Designing a minibinder against a Rhodobacterales universal stress protein

A phenylalanine on a helix beside the target's last strand marks this site on a nucleotide-binding universal stress protein of the UspA family, from Rhodobacterales. All structures and binding effects here are computed, with no experimental measurement behind them.

Target sequence: MIDKILCAIDGSKAAIKAVDFAVGMAAKFQAELQFVTVSTVSQESASKSAYWDSRLFEAGERQIARELSEALSAAKAQGVQATCATISGRDIAAAIVSYAQSHAYDHIVMGSTGHTAFGRLLMGSVVDDVLKRAHPPVTVV

Starting binder sequence: HIKSVEARMDGPNRLQVRMTDEDGDEILVYFPADSPDDPYSAVLEGEYVYIRVGKRRYVIPVIN

Backbone model:
């Protein structure tokens, strides 16, 4: 039985489908749901940057906050209790899997980059890297 | 709506379950396996897919 679901968000339109799948799963199982995004920009890199890079960092943070807010709203619309988190890591796949393992998530939901004309998933490099690791069950949408 | 499911071993320690919707688009679910020789199945019944791989059992809801 699924008790804790982690849904990774990258801001793409494919993430909307992943969010909807994760919310539906959590609703059916009355599972805890957390949406997570991974920041690859370290605090040290951001502080070393010129004024221009600081503005780019802030814009990225606003986009992440917007995407997480939309995901939480989708969960609320279905009566699902969900939370969100931002985690840091240069290796996005490692960060996701390590976070899931250390917090005992028993299912990961991730978005693809889309589908081919024949309906096959266009797997992103992060998904490929997650699947190469020891991981809980993973859904790719 | 999910209209079909197929399962296959995808590497030495991983079962892939492919769910196909009515537009032909796939959703992939991956489950750990202990051996490439683990027995496995995936069956779509109603709004759920029932998965077995080795001694492990999983249920994945599908929204129709």

The 64-residue binder pairs its third strand with the target backbone at Gly119, Val138 and Val140, while its C-terminal region lies against the helix bearing target Phe21, Met25 and Lys28. Residues numbered above 100 are always the target's. Every replacement is in the binder, and each variant is built on and compared with the incumbent, the best design so far.

With L28Y and N64R, predicted binding is reduced. Binder Leu28, on the pairing strand, rests against Leu121 and Met123. Tyrosine keeps the backbone bond to Val140 but loses Met123, and nearby contacts with His115 go too, suggesting that the ring fits poorly. Binder position 64 has no steady contact either way.

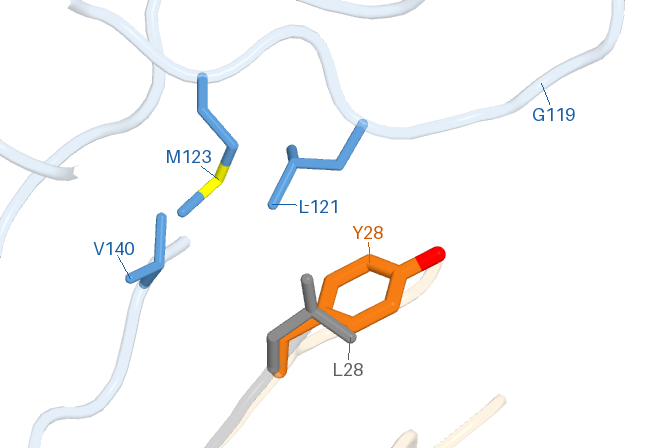
L28Y near target Gly119, Leu121, Met123 and Val140, with the old side chain gray, the new one orange and target residues blue. In every panel, a dashed line is a polar contact in that particular model; the text follows the consensus of the predictions, so the two can differ.

R14Q, I27L and L28M together leave predicted binding essentially unchanged. Flexible, nonpolar methionine preserves the contacts of binder Leu28, and binder Leu27 adds Thr139. On the second strand, binder Gln14 trades arginine's hold on Leu131 for a hydrogen bond to His135. Gains and losses may cancel, and the starting design stays.

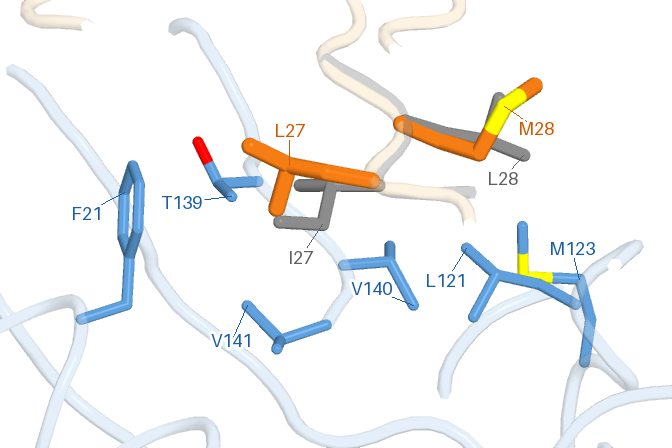
L28M and I27L with target Phe21, Leu121, Met123, Thr139, Val140 and Val141.

A variant carrying L28F and F31H is much less likely to bind, by the model. Binder Phe28 loses both Leu121 and Met123. Binder His31 still meets Pro137, though it offers that nonpolar ring a more polar partner. Either replacement could contribute.

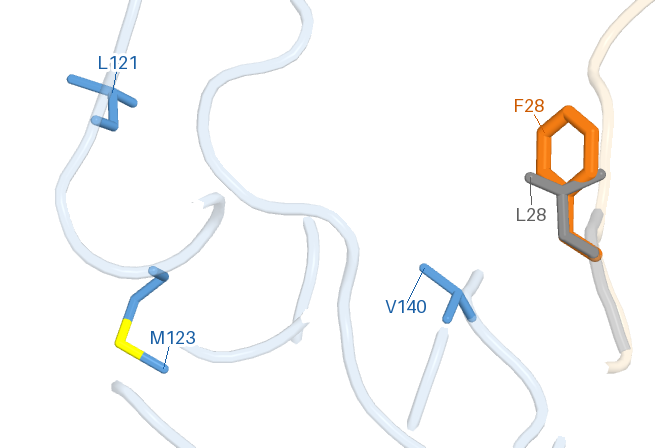
L28F with target Leu121, Met123 and Val140.

I27T with E47D improves predicted binding, and this variant becomes the incumbent. Binder Thr27, smaller and more polar than isoleucine, still touches target Phe21 and Val141. In a binder loop, the shorter Asp47 retains the salt bridge to target Lys28, which binder Ile63 now reaches too. The pair may let the helix sit more snugly, but neither earns the credit alone.

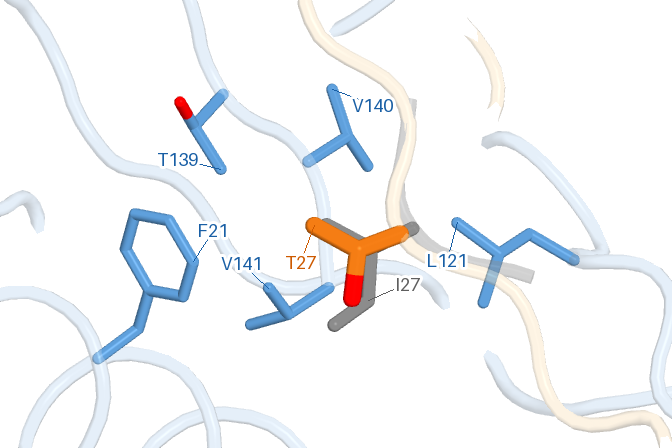
I27T with target Phe21, Leu121, Thr139, Val140 and Val141.

On its own, L28F sharply reduces predicted binding. Leu121 and the Val140 backbone bond are retained, while contacts shift along the helix, so the contacts alone explain little. A rigid ring probably suits this spot less well than leucine's compact branch.

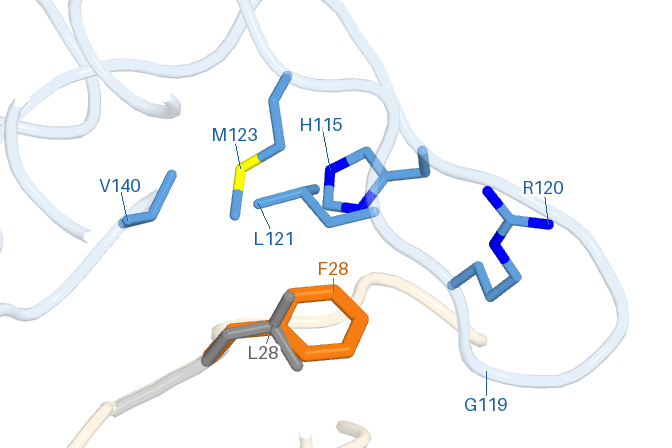
L28F with target His115, Gly119, Arg120, Leu121, Met123 and Val140.

Combining F31L, Y48F and Y50H yields a design more likely to bind, by the model, and all three are carried forward. Binder Leu31 keeps Pro137; binder Phe48, on the fifth strand, keeps target Lys28 and Phe29; binder position 50 stays without a steady partner. Binder Arg14 gains a hydrogen bond to His135 and binder Pro32 reaches Pro136, perhaps because the smaller residue at 31 lets that target loop approach.

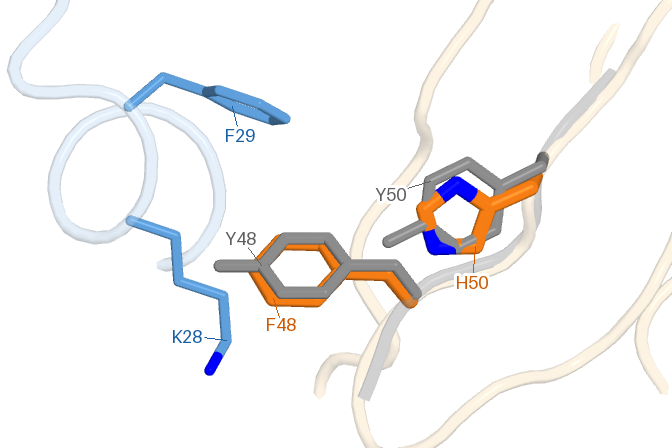
Y48F and Y50H with target Lys28 and Phe29.

Predicted binding falls steeply with Y30I, Y58F and I63V. On the pairing strand, binder Tyr30 spans Met123, Leu131 and Val140; isoleucine keeps only Leu131 of these and adds His135. Binder Ile63 lies across target Phe21, Gly24 and Lys28, whereas valine merely grazes the glycine. Binder Phe58 retains Pro137, so the shortened side chains are the likelier causes.

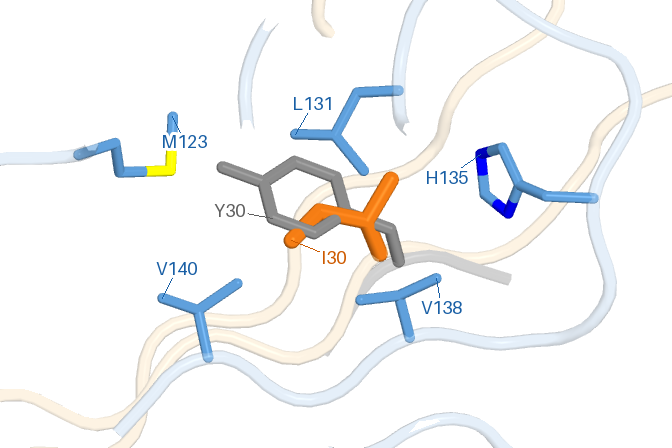
Y30I with target Met123, Leu131, His135, Val138 and Val140.

P39D improves predicted binding and joins the incumbent. Neither side chain at this binder loop position makes steady contact with the target, so the contacts offer no explanation. An effect on the binder's own loop or charge is possible.

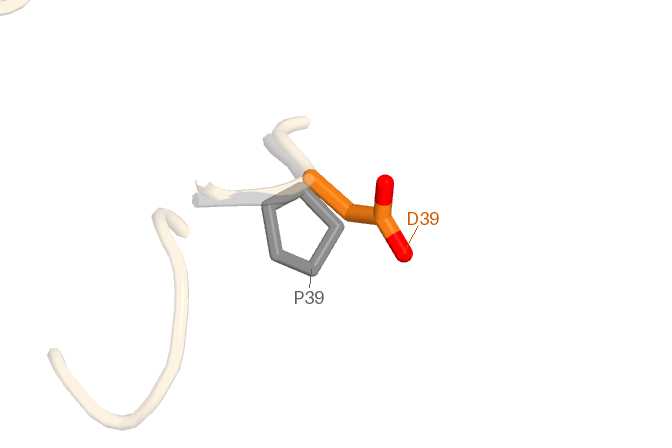
P39D, with no target residue close enough to be drawn.

The model rates R14L, D25L and I63Q together as much less likely to bind. Binder Leu14 cannot supply arginine's hydrogen bonds to His135 and the Leu131 backbone. Binder Leu25 keeps His115 but gives up aspartate's salt bridge to target Lys17, and polar binder Gln63 leaves the helix. The losses cannot be weighed separately.

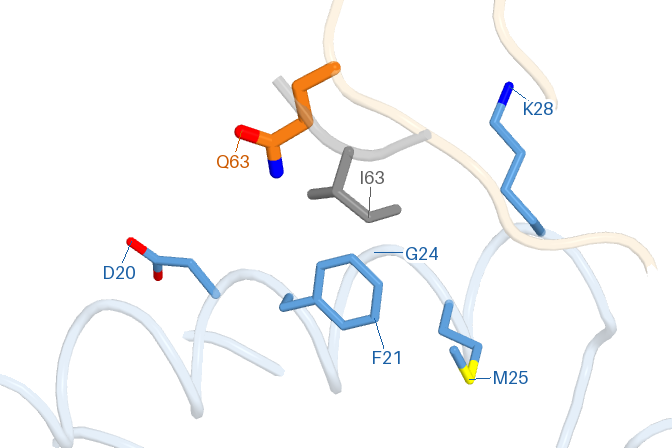
I63Q with target Asp20, Phe21, Gly24, Met25 and Lys28.

L28K plus V62A reduces predicted binding. The binder's new lysine holds the Val140 backbone bond but abandons Leu121 and Met123, as might be expected of a charge beside nonpolar side chains. Binder Ala62 loses only a glancing contact with target Lys28.

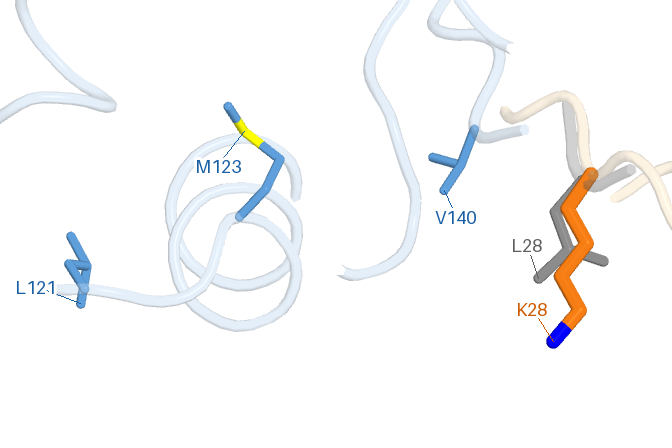
L28K with target Leu121, Met123 and Val140.

For E26R, P61R and I63E, predicted binding is greatly reduced. The model cannot place this binder with confidence, so no new contacts can be read. In the incumbent, binder Glu26 lies along Arg120 and Leu121, and binder Pro61 nestles against target Met25, Lys28 and Phe29. Putting a positive charge beside Arg120 and charges against the largely nonpolar helix face plausibly disrupts both regions.

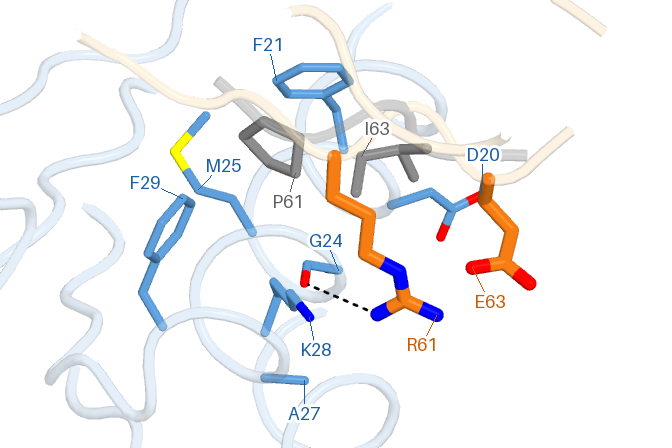
P61R and I63E with target Asp20, Phe21, Gly24, Met25, Ala27, Lys28 and Phe29.

L28Q, L31A and D47N make the design far less likely to bind, by the model. Binder Gln28 loses Leu121 and Met123, binder Ala31 falls short of Pro137, and neutral binder Asn47 cannot form the salt bridge to target Lys28. Each removes an interaction, and the drop may be cumulative.

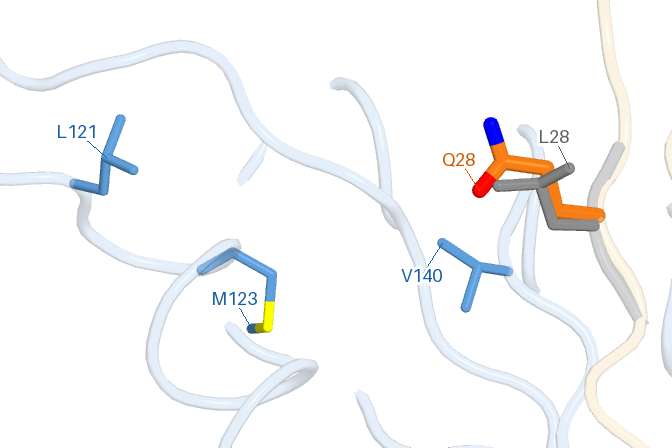
L28Q with target Leu121, Met123 and Val140.

Pairing E26W with I63M brings a large reduction in predicted binding. Binder Trp26 loses all of glutamate's contacts, including the backbone pairing with Gly119, and neighboring strand residues lose Leu121 and Met123. Binder Met63 stays on the helix, exchanging target Lys28 for Met25, which points to position 26 as the likelier problem.

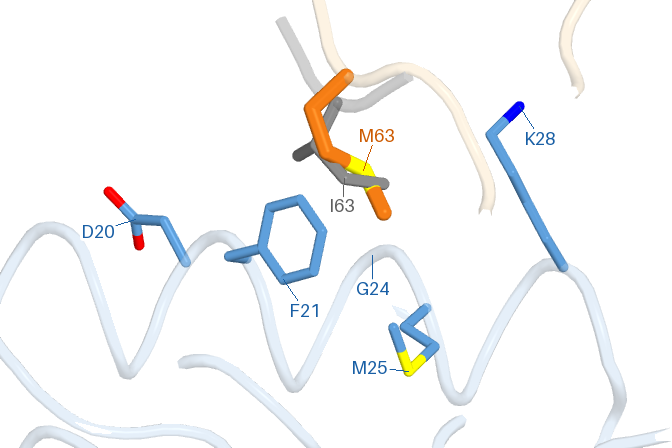
I63M with target Asp20, Phe21, Gly24, Met25 and Lys28.

With R14Y and L28F, predicted binding is again much reduced. Binder Tyr14 touches Leu131 without arginine's hydrogen bonds, and binder Phe28 loses its side-chain partners. Since L28F is costly alone, this says little about tyrosine at 14.

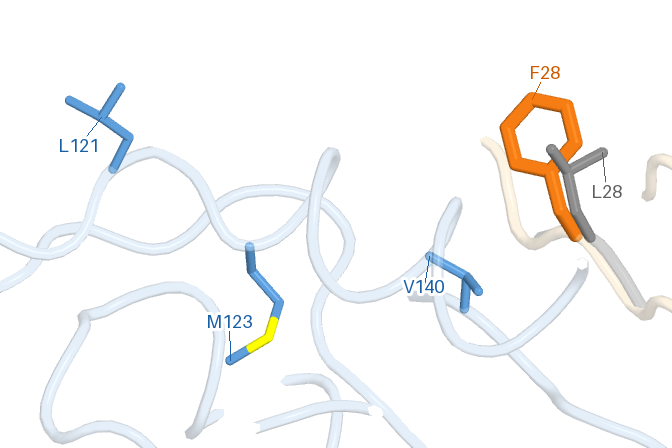
L28F with target Leu121, Met123 and Val140.

A design with R18Y and E26K is less likely to bind, by the model. Binder Tyr18 removes a positive charge near Arg120 but finds no partner. Binder Lys26 introduces another, loses the Gly119 to Leu121 segment, and only brushes Val140 and Val141. Any relief of repulsion at 18 seems outweighed.

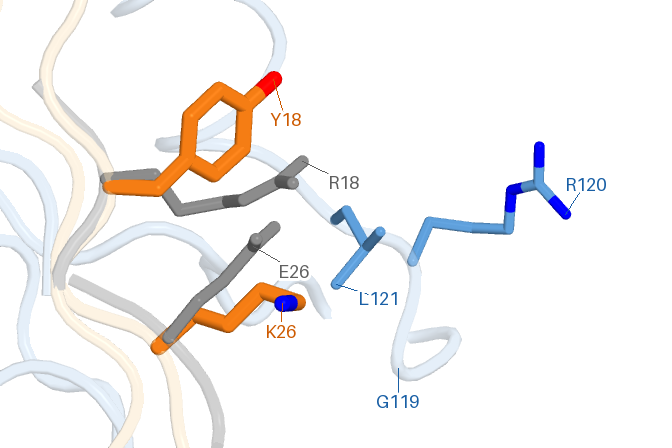
E26K and R18Y with target Gly119, Arg120 and Leu121.

R14M, E26I and P32W lower predicted binding substantially. Binder Trp32 trades Pro136 and Pro137 for the stretch from Lys132 to His135, but binder Met14 lacks arginine's hydrogen bonds and binder Ile26 has no steady contact. The ring's broader reach evidently does not rescue the combination.

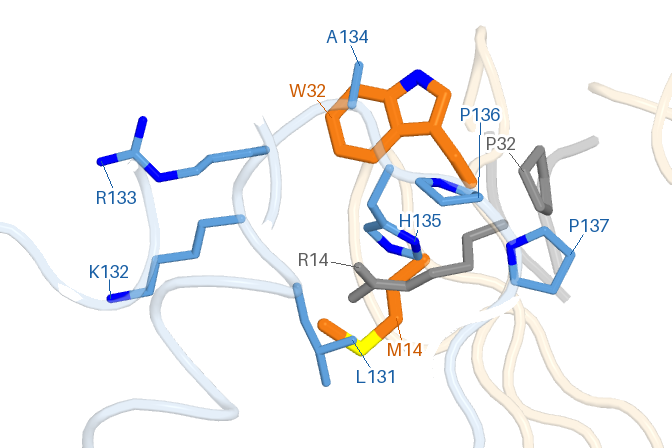
P32W and R14M with target Leu131, Lys132, Arg133, Ala134, His135, Pro136 and Pro137.

L31Y alone reduces predicted binding. Binder Tyr31 still touches Pro137, but binder Arg14 loses His135 and binder Pro32 loses Pro136. These are the contacts that appear when leucine arrives, supporting the inference that a ring here holds the target loop away.

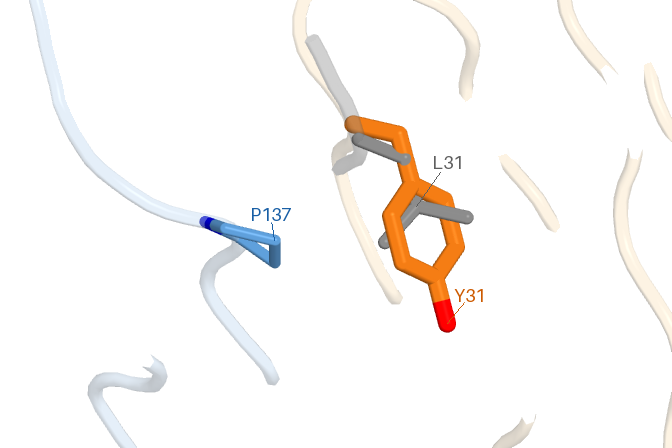
L31Y with target Pro137.

The best design overall carries I27T, F31L, P39D, E47D, Y48F and Y50H. Its predicted binding is much improved over the start, and its modelled interface is confident.

Final binder sequence: HIKSVEARMDGPNRLQVRMTDEDGDETLVYLPADSPDDDYSAVLEGDFVHIRVGKRRYVIPVIN

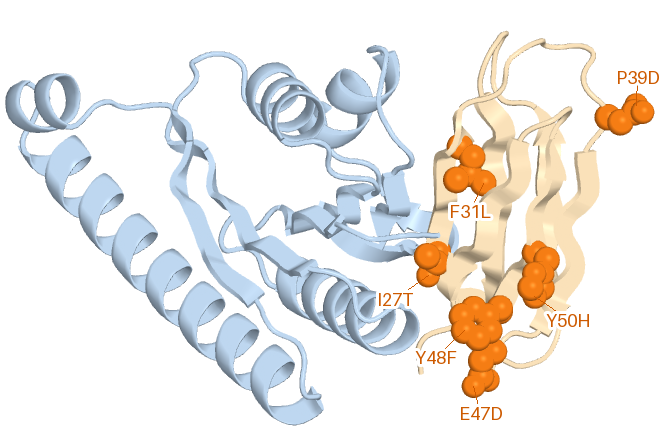
The final complex, with the target pale blue, the binder pale orange and side chains that differ from the start as orange spheres.

The predictions favor a binder strand that pairs with Gly119, Val138 and Val140 and carries moderately sized side chains at 28 and 31. Binder position 28 suits leucine, and perhaps methionine, against Leu121 and Met123; every variant with an aromatic, polar or charged residue there fares worse. At binder position 31, leucine is preferred to tyrosine against Pro137. These two positions have the most direct evidence, along with the unexplained benefit of binder Asp39.

The remaining preferences come from combined replacements and are less certain. The model favors keeping binder Glu26 beside Arg120 and Leu121, Tyr30 across Met123 and Leu131, and Arg14 for hydrogen bonds to Leu131 and His135. Against the target helix, it favors the binder's nonpolar Phe48, Pro61 and Ile63, a small Thr27 beside target Phe21, and acids at binder positions 25 and 47 for target Lys17 and Lys28. It disfavors positive or bulky nonpolar residues at binder position 26, and shortened, polar or charged ones at 63.